Interviewer: The target is a WYL domain-containing protein from Nitrospirota: MVTSYDIWQVVTNAIQETKIVMLSYRKQNGEIVSHQVVPIDILVRMRTDGRRVEYLFGHRLDFPFRERGGRTERSFLLEKILAIRATEHRFHPTEYVDLTSTQPRWFIPRKWAEQIKKVA

The starting binder is a nanobody: EVQLVESGGGLVQPGGSLRLSCTTSTSLFEIFIMGWYRQAPGKQRELVASIIGATYTKYADSMKGRFTISRDNARNTVFLEMNNLTTEDTAVYYCNAERFQASGPSVHYWGQGTQVTVSS

The predicted pose of the binder on its target:
């Protein structure tokens, strides 16, 4: 079983190195599924009762192309992630975020804008 | 059980080209990293190329620019296009499907292999 701390470490490293992650996830119905995900950020929400809820925000790469023109964005509750691993397959941030004019406020620090300028 | 069937191997002259195909009994892209490996006589099996999603590819350094991995979603088929072949490319080529799981190492499924021989 993976801890929240372990998930933060894997996701932080994968975002900084632009690596695709694999994760195993428990759906509400109890079914365990696997996803291939481009990690974008971790979203933290504070509920009115003070409870902290954390999500991995990213894009699913599963190949049912019915969502090809639709949104691939998905938020995964960290508490439902059973396992996660970075792959050696890299993604290009410009396919997912605009880094040329407006800089998003990232929860997880990264140097994507600088990395793109060096390669370009 | 996942079954993988390779085809397209054969004898080719140096400088020639071949296209390998691997057909799977299940969806290639929902839960698998698909890949090609090769094993030359007296050598260890090595990665040639792998693909996540539609476009996220990885190649061994020695194959850069000469080999292309791709897929056909309608046919559950992964391809390896090999160009500018040399005698050093002579090997048995294996299709691989890697499945991530909640605990333990990933599961790998292998085809029986297809022989590629580059000779004058």

What does the site look like?

Designer: Numbering each chain sequentially, it spans target strands carrying M22 to S24, Q36 and L82 to R85, loops including I20, L61 to P64 and T87 to F91, and helical E95 and Y96. It mixes hydrophobic and charged side chains. Every structure and outcome here is a prediction from modeled complexes, with nothing measured. Each candidate is compared with the reference, the best design so far.

Interviewer: What does F32->G do in the binder's CDR1?

Designer: It is predicted to stabilize the complex. F32 makes a backbone hydrogen bond to target Q36, whereas glycine only grazes M22 and Q36. Elsewhere, binder F29 gains packing against target D62 and P64, and binder I33 picks up target H89 as binder K58 loses it. Removing the bulky ring may let the loop settle better. This candidate becomes the reference.

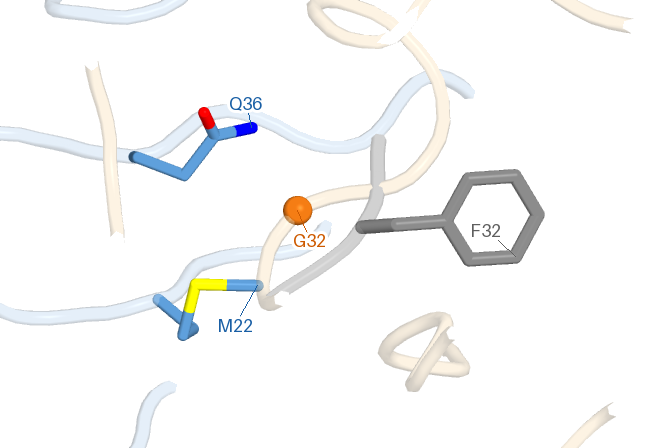
F32->G near target M22 and Q36, with the old side chain gray, the new one orange and target residues blue. The close-ups each come from a single predicted structure, whose polar contacts are dashed; the description keeps to bonds found in a majority of the models.

Interviewer: And Q101->R, in CDR3?

Designer: The substitution is predicted to be neutral. Glutamine and arginine both just brush target S24 and A83, so the added charge apparently finds no partner. Q101 stays.

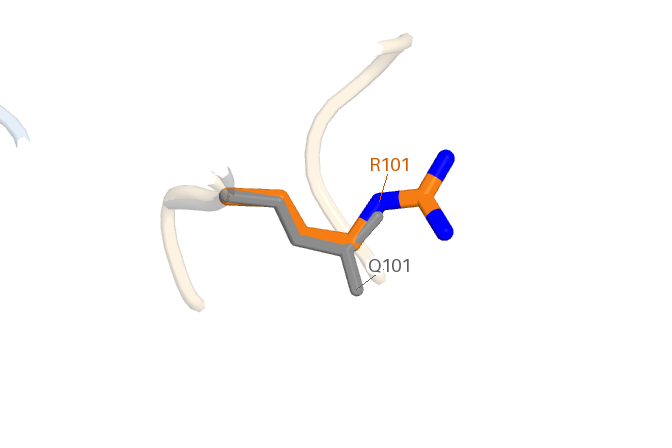
Q101->R, with no target residue close enough to draw.

Interviewer: What about I51->R, in CDR2?

Designer: The predicted effect is strongly negative. I51 has only a glancing contact with target H89, and the arginine candidate has no reliable modeled pose. So slight a contact doesn't explain the loss. This position usually faces into a nanobody's core, where a charge could disturb the loop's support.

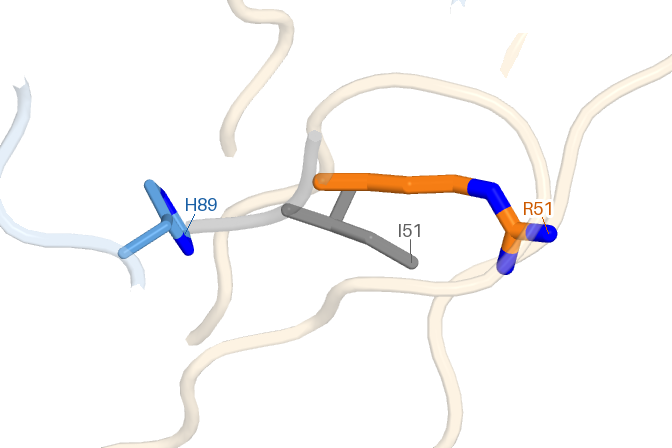
I51->R beside target H89.

Interviewer: How does F29->L fare in CDR1?

Designer: Predicted stability is essentially unchanged. In the reference, F29 rests against target D62, F63 and P64 and makes a backbone hydrogen bond to Q36. Leucine keeps only the D62 and P64 contacts, which suggests a smaller hydrophobic side chain covers this loop adequately. The reference keeps F29.

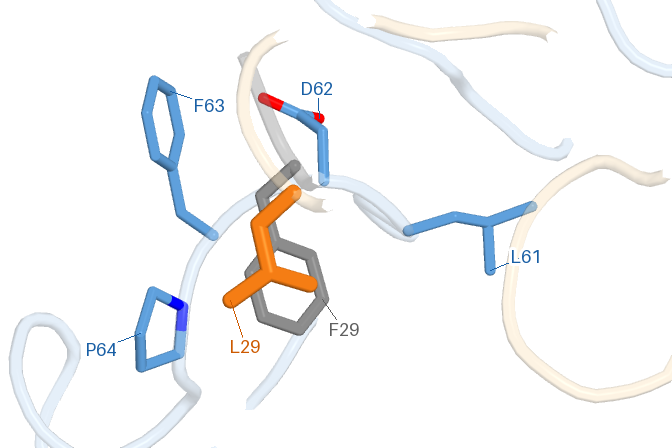
F29->L with target L61, D62, F63 and P64.

Interviewer: What happens with I52->F, in CDR2?

Designer: It is predicted to destabilize the complex severely. I52 nestles among target I20, Q36, T87 and H89, while phenylalanine yields no dependable binding geometry. Both are hydrophobic, so shape is the likely problem: a broad, rigid ring may not fit where the branched chain does.

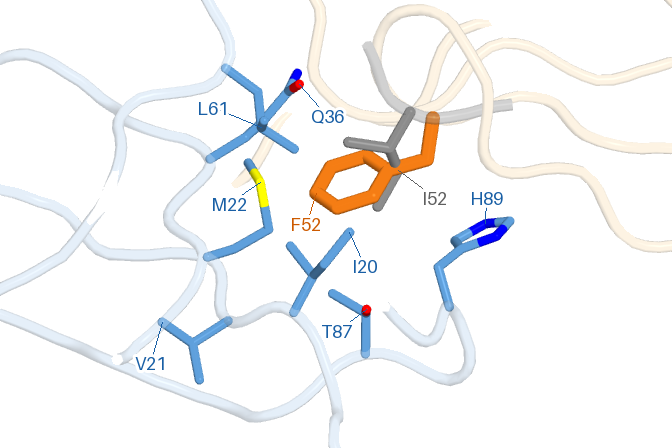
I52->F among target I20, V21, M22, Q36, L61, T87 and H89.

Interviewer: And S50->R, at the start of CDR2?

Designer: That is predicted to be highly deleterious. The serine hydrogen-bonds to target H89, and with arginine the model finds no convincing placement. A long, charged side chain probably cannot reproduce that short polar link.

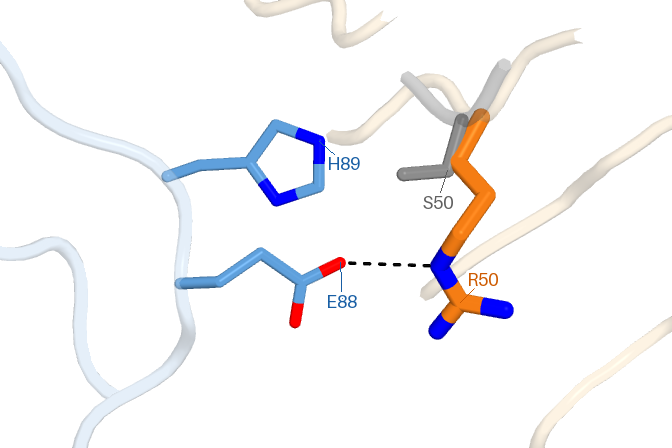
S50->R near target E88 and H89.

Interviewer: What does G53->L do in the same loop?

Designer: Its predicted effect is sharply negative. G53 lightly touches target L61, which might seem an inviting partner for leucine, but no trustworthy pose emerges. There may be no room for the side chain, or the turn may need glycine's backbone freedom.

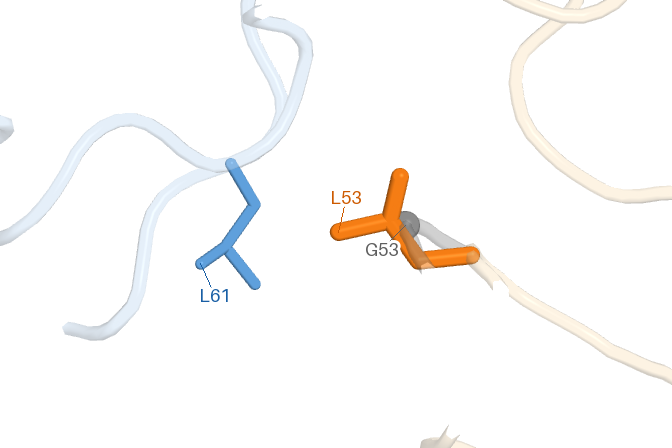
G53->L next to target L61.

Interviewer: How about S50->W?

Designer: Tryptophan is predicted to destabilize the complex greatly. It removes the hydroxyl that bonds to target H89, and the binder's placement becomes uncertain. The large ring system plausibly crowds a spot that serine fits.

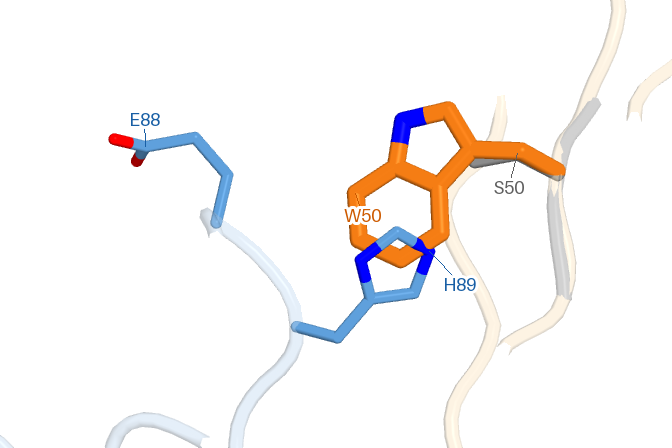
S50->W laid onto the earlier design's pose, with target E88 and H89.

Interviewer: What is the outcome of Y56->F, in CDR2?

Designer: It is predicted to be neutral. Y56 lies against target I20, L61 and F91 and hydrogen-bonds to E95 and Y96. Phenylalanine loses those bonds but preserves the packing, so the ring seems to matter more than the hydroxyl. Water can make similar bonds, which may limit their net value. Y56 is retained.

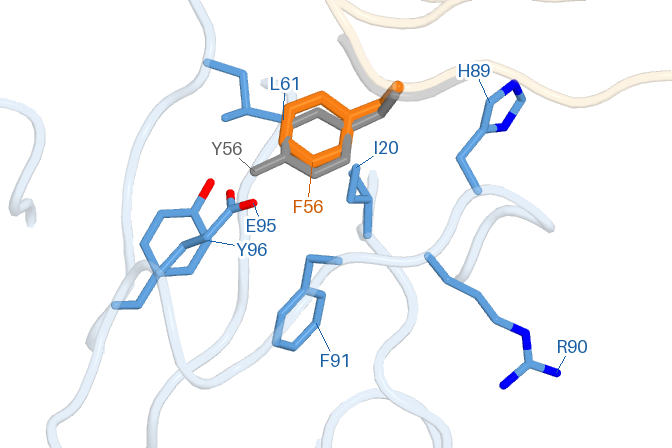
Y56->F with target I20, L61, H89, R90, F91, E95 and Y96.

Interviewer: And S50->T?

Designer: The predicted effect is heavily negative. Threonine has a hydroxyl that could in principle replace serine's bond to target H89, yet the candidate settles into no credible pose. Its extra methyl group may crowd the site or turn the hydroxyl away. With arginine and tryptophan, this points to a tight constraint on shape.

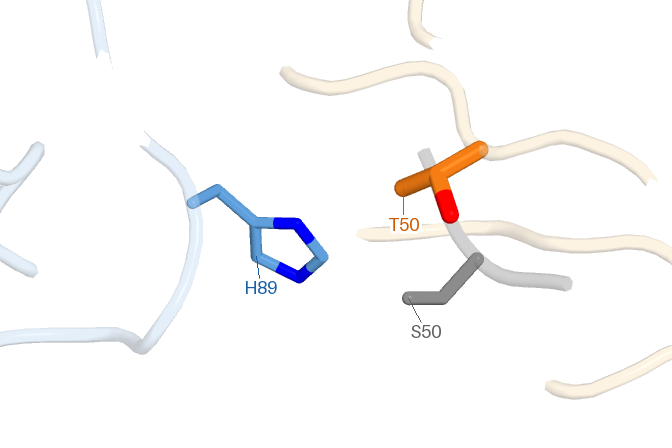
S50->T beside target H89.

Interviewer: What comes of P105->R, in CDR3?

Designer: This substitution is predicted to be beneficial. Neither proline nor arginine keeps a consistent contact with the target, so the contacts don't explain the gain. Releasing proline's backbone restraint might help the loop, but that is conjecture. The new reference carries both G32 and R105.

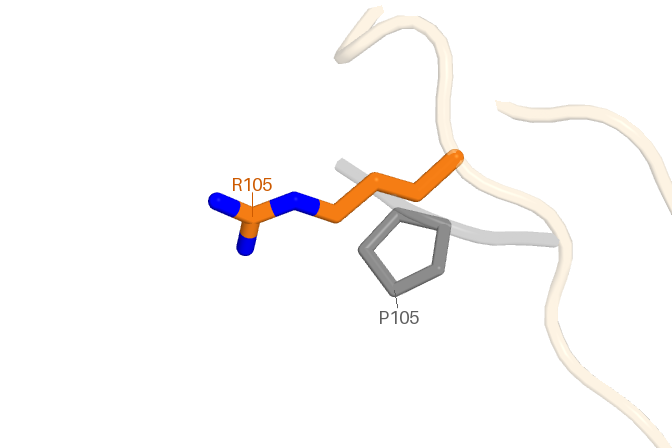
P105->R, with no target residue near enough to show.

Interviewer: What does Y56->F do on this new reference?

Designer: Again the predicted effect is negligible. The ring still meets target I20, L61 and F91, while the hydrogen bonds to E95 and Y96 disappear. That supports reading this as mainly a hydrophobic contact. Tyrosine stays.

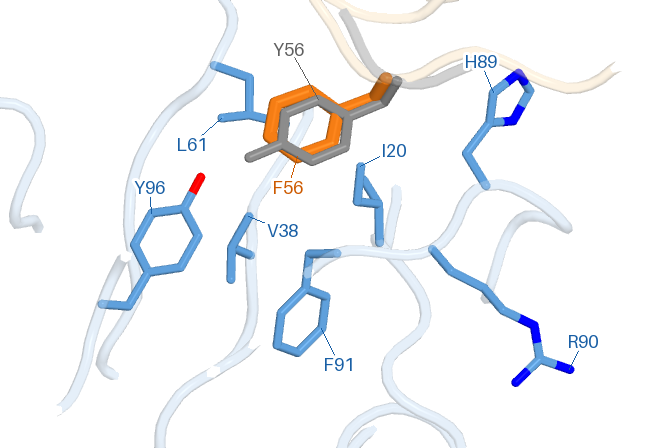
Y56->F with target I20, V38, L61, H89, R90, F91 and Y96.

Interviewer: Back in CDR1, what about G32->T?

Designer: It is predicted to leave stability about the same. Threonine presses against target M22 and Q36, which glycine only skims. Binder G104 gains a backbone hydrogen bond to target R85, but binder I33 loses its packing on target M22. These changes may offset one another, and the position seems to accept a modest side chain. G32 remains.

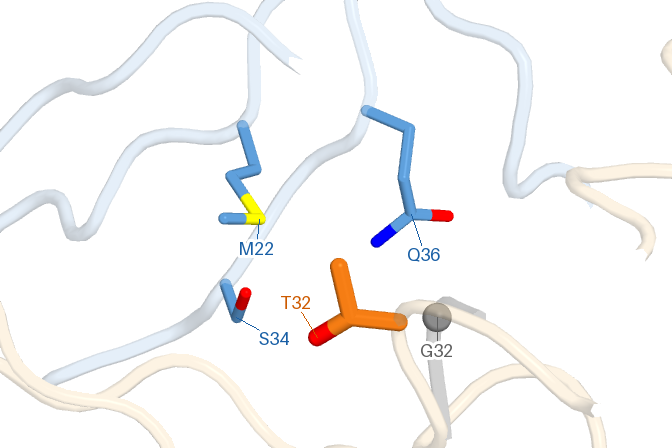
G32->T near target M22, S34 and Q36.

Interviewer: How does F100->A fare in CDR3?

Designer: A large destabilization is predicted. F100 spreads across target M22, L23, S24, A83, I84 and R85, and alanine reaches only M22. Binder I33 trades target H89 for T87, and binder Q101 gains a backbone hydrogen bond to target S24. Those adjustments apparently cannot replace the ring's coverage of the strands.

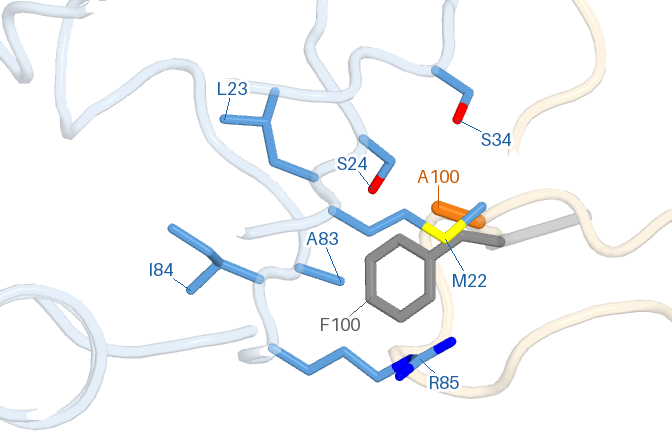
F100->A with target M22, L23, S24, S34, A83, I84 and R85.

Interviewer: And S50->R, now that R105 is present?

Designer: It is predicted to be deleterious, though less drastically than before. This time arginine forms a salt bridge with target E88, but the serine's hydrogen bond to H89 is gone, and binder I33 loses its H89 contact too. An exposed charge pair seems a poor exchange for a close fit around that histidine.

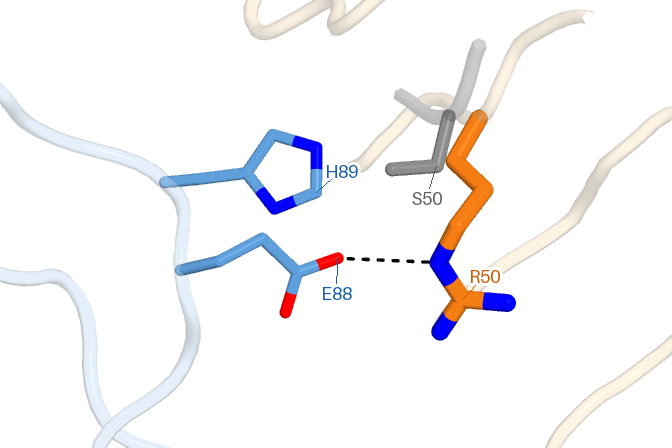
S50->R with target E88 and H89.

Interviewer: What about F100->W?

Designer: The predicted effect is negative, though milder than with alanine. Tryptophan retains target M22, A83, I84 and R85 but loses L23 and S24, and binder A102 shifts from target L82 to I32. The larger ring probably sits less snugly and displaces the loop. F100 stays.

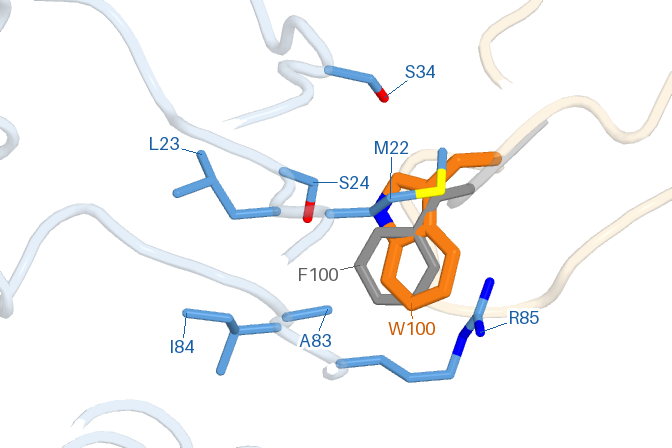
F100->W with target M22, L23, S24, S34, A83, I84 and R85.

Interviewer: Which design comes out best overall?

Designer: The one carrying F32->G and P105->R: EVQLVESGGGLVQPGGSLRLSCTTSTSLFEIGIMGWYRQAPGKQRELVASIIGATYTKYADSMKGRFTISRDNARNTVFLEMNNLTTEDTAVYYCNAERFQASGRSVHYWGQGTQVTVSS

It is predicted to form a much more stable complex than the starting nanobody, with moderate confidence in the modeled interface.

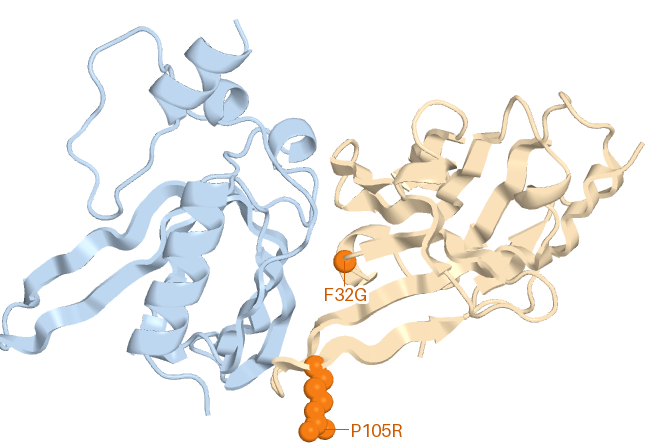
The whole final complex, with the target pale blue, the binder pale orange and side chains that differ from the start as orange spheres.

Interviewer: So what does this target want from a binder?

Designer: The predictions favor closely fitted side chains at the center: phenylalanine at binder position 100 over the target's M22 and R85 strands, isoleucine at 52 between I20 and H89, and serine at 50 bonding to H89. They also favor keeping binder I51 and G53. Position 56 takes either tyrosine or phenylalanine against target I20, L61 and F91, and position 29 takes phenylalanine or leucine against D62 and P64. A small residue is favored at 32, and arginine over proline at 105, for unclear reasons.

The modeled interface also includes binder E98 and S106 engaging target R85, I33 against M22 and H89, K58 against E88, and A102 against L82, though no substitution tests those positions. The predictions argue against adding bulk at binder positions 50 to 53, even a methyl group at 50, against shrinking or enlarging F100, and against giving up a close fit to gain a salt bridge.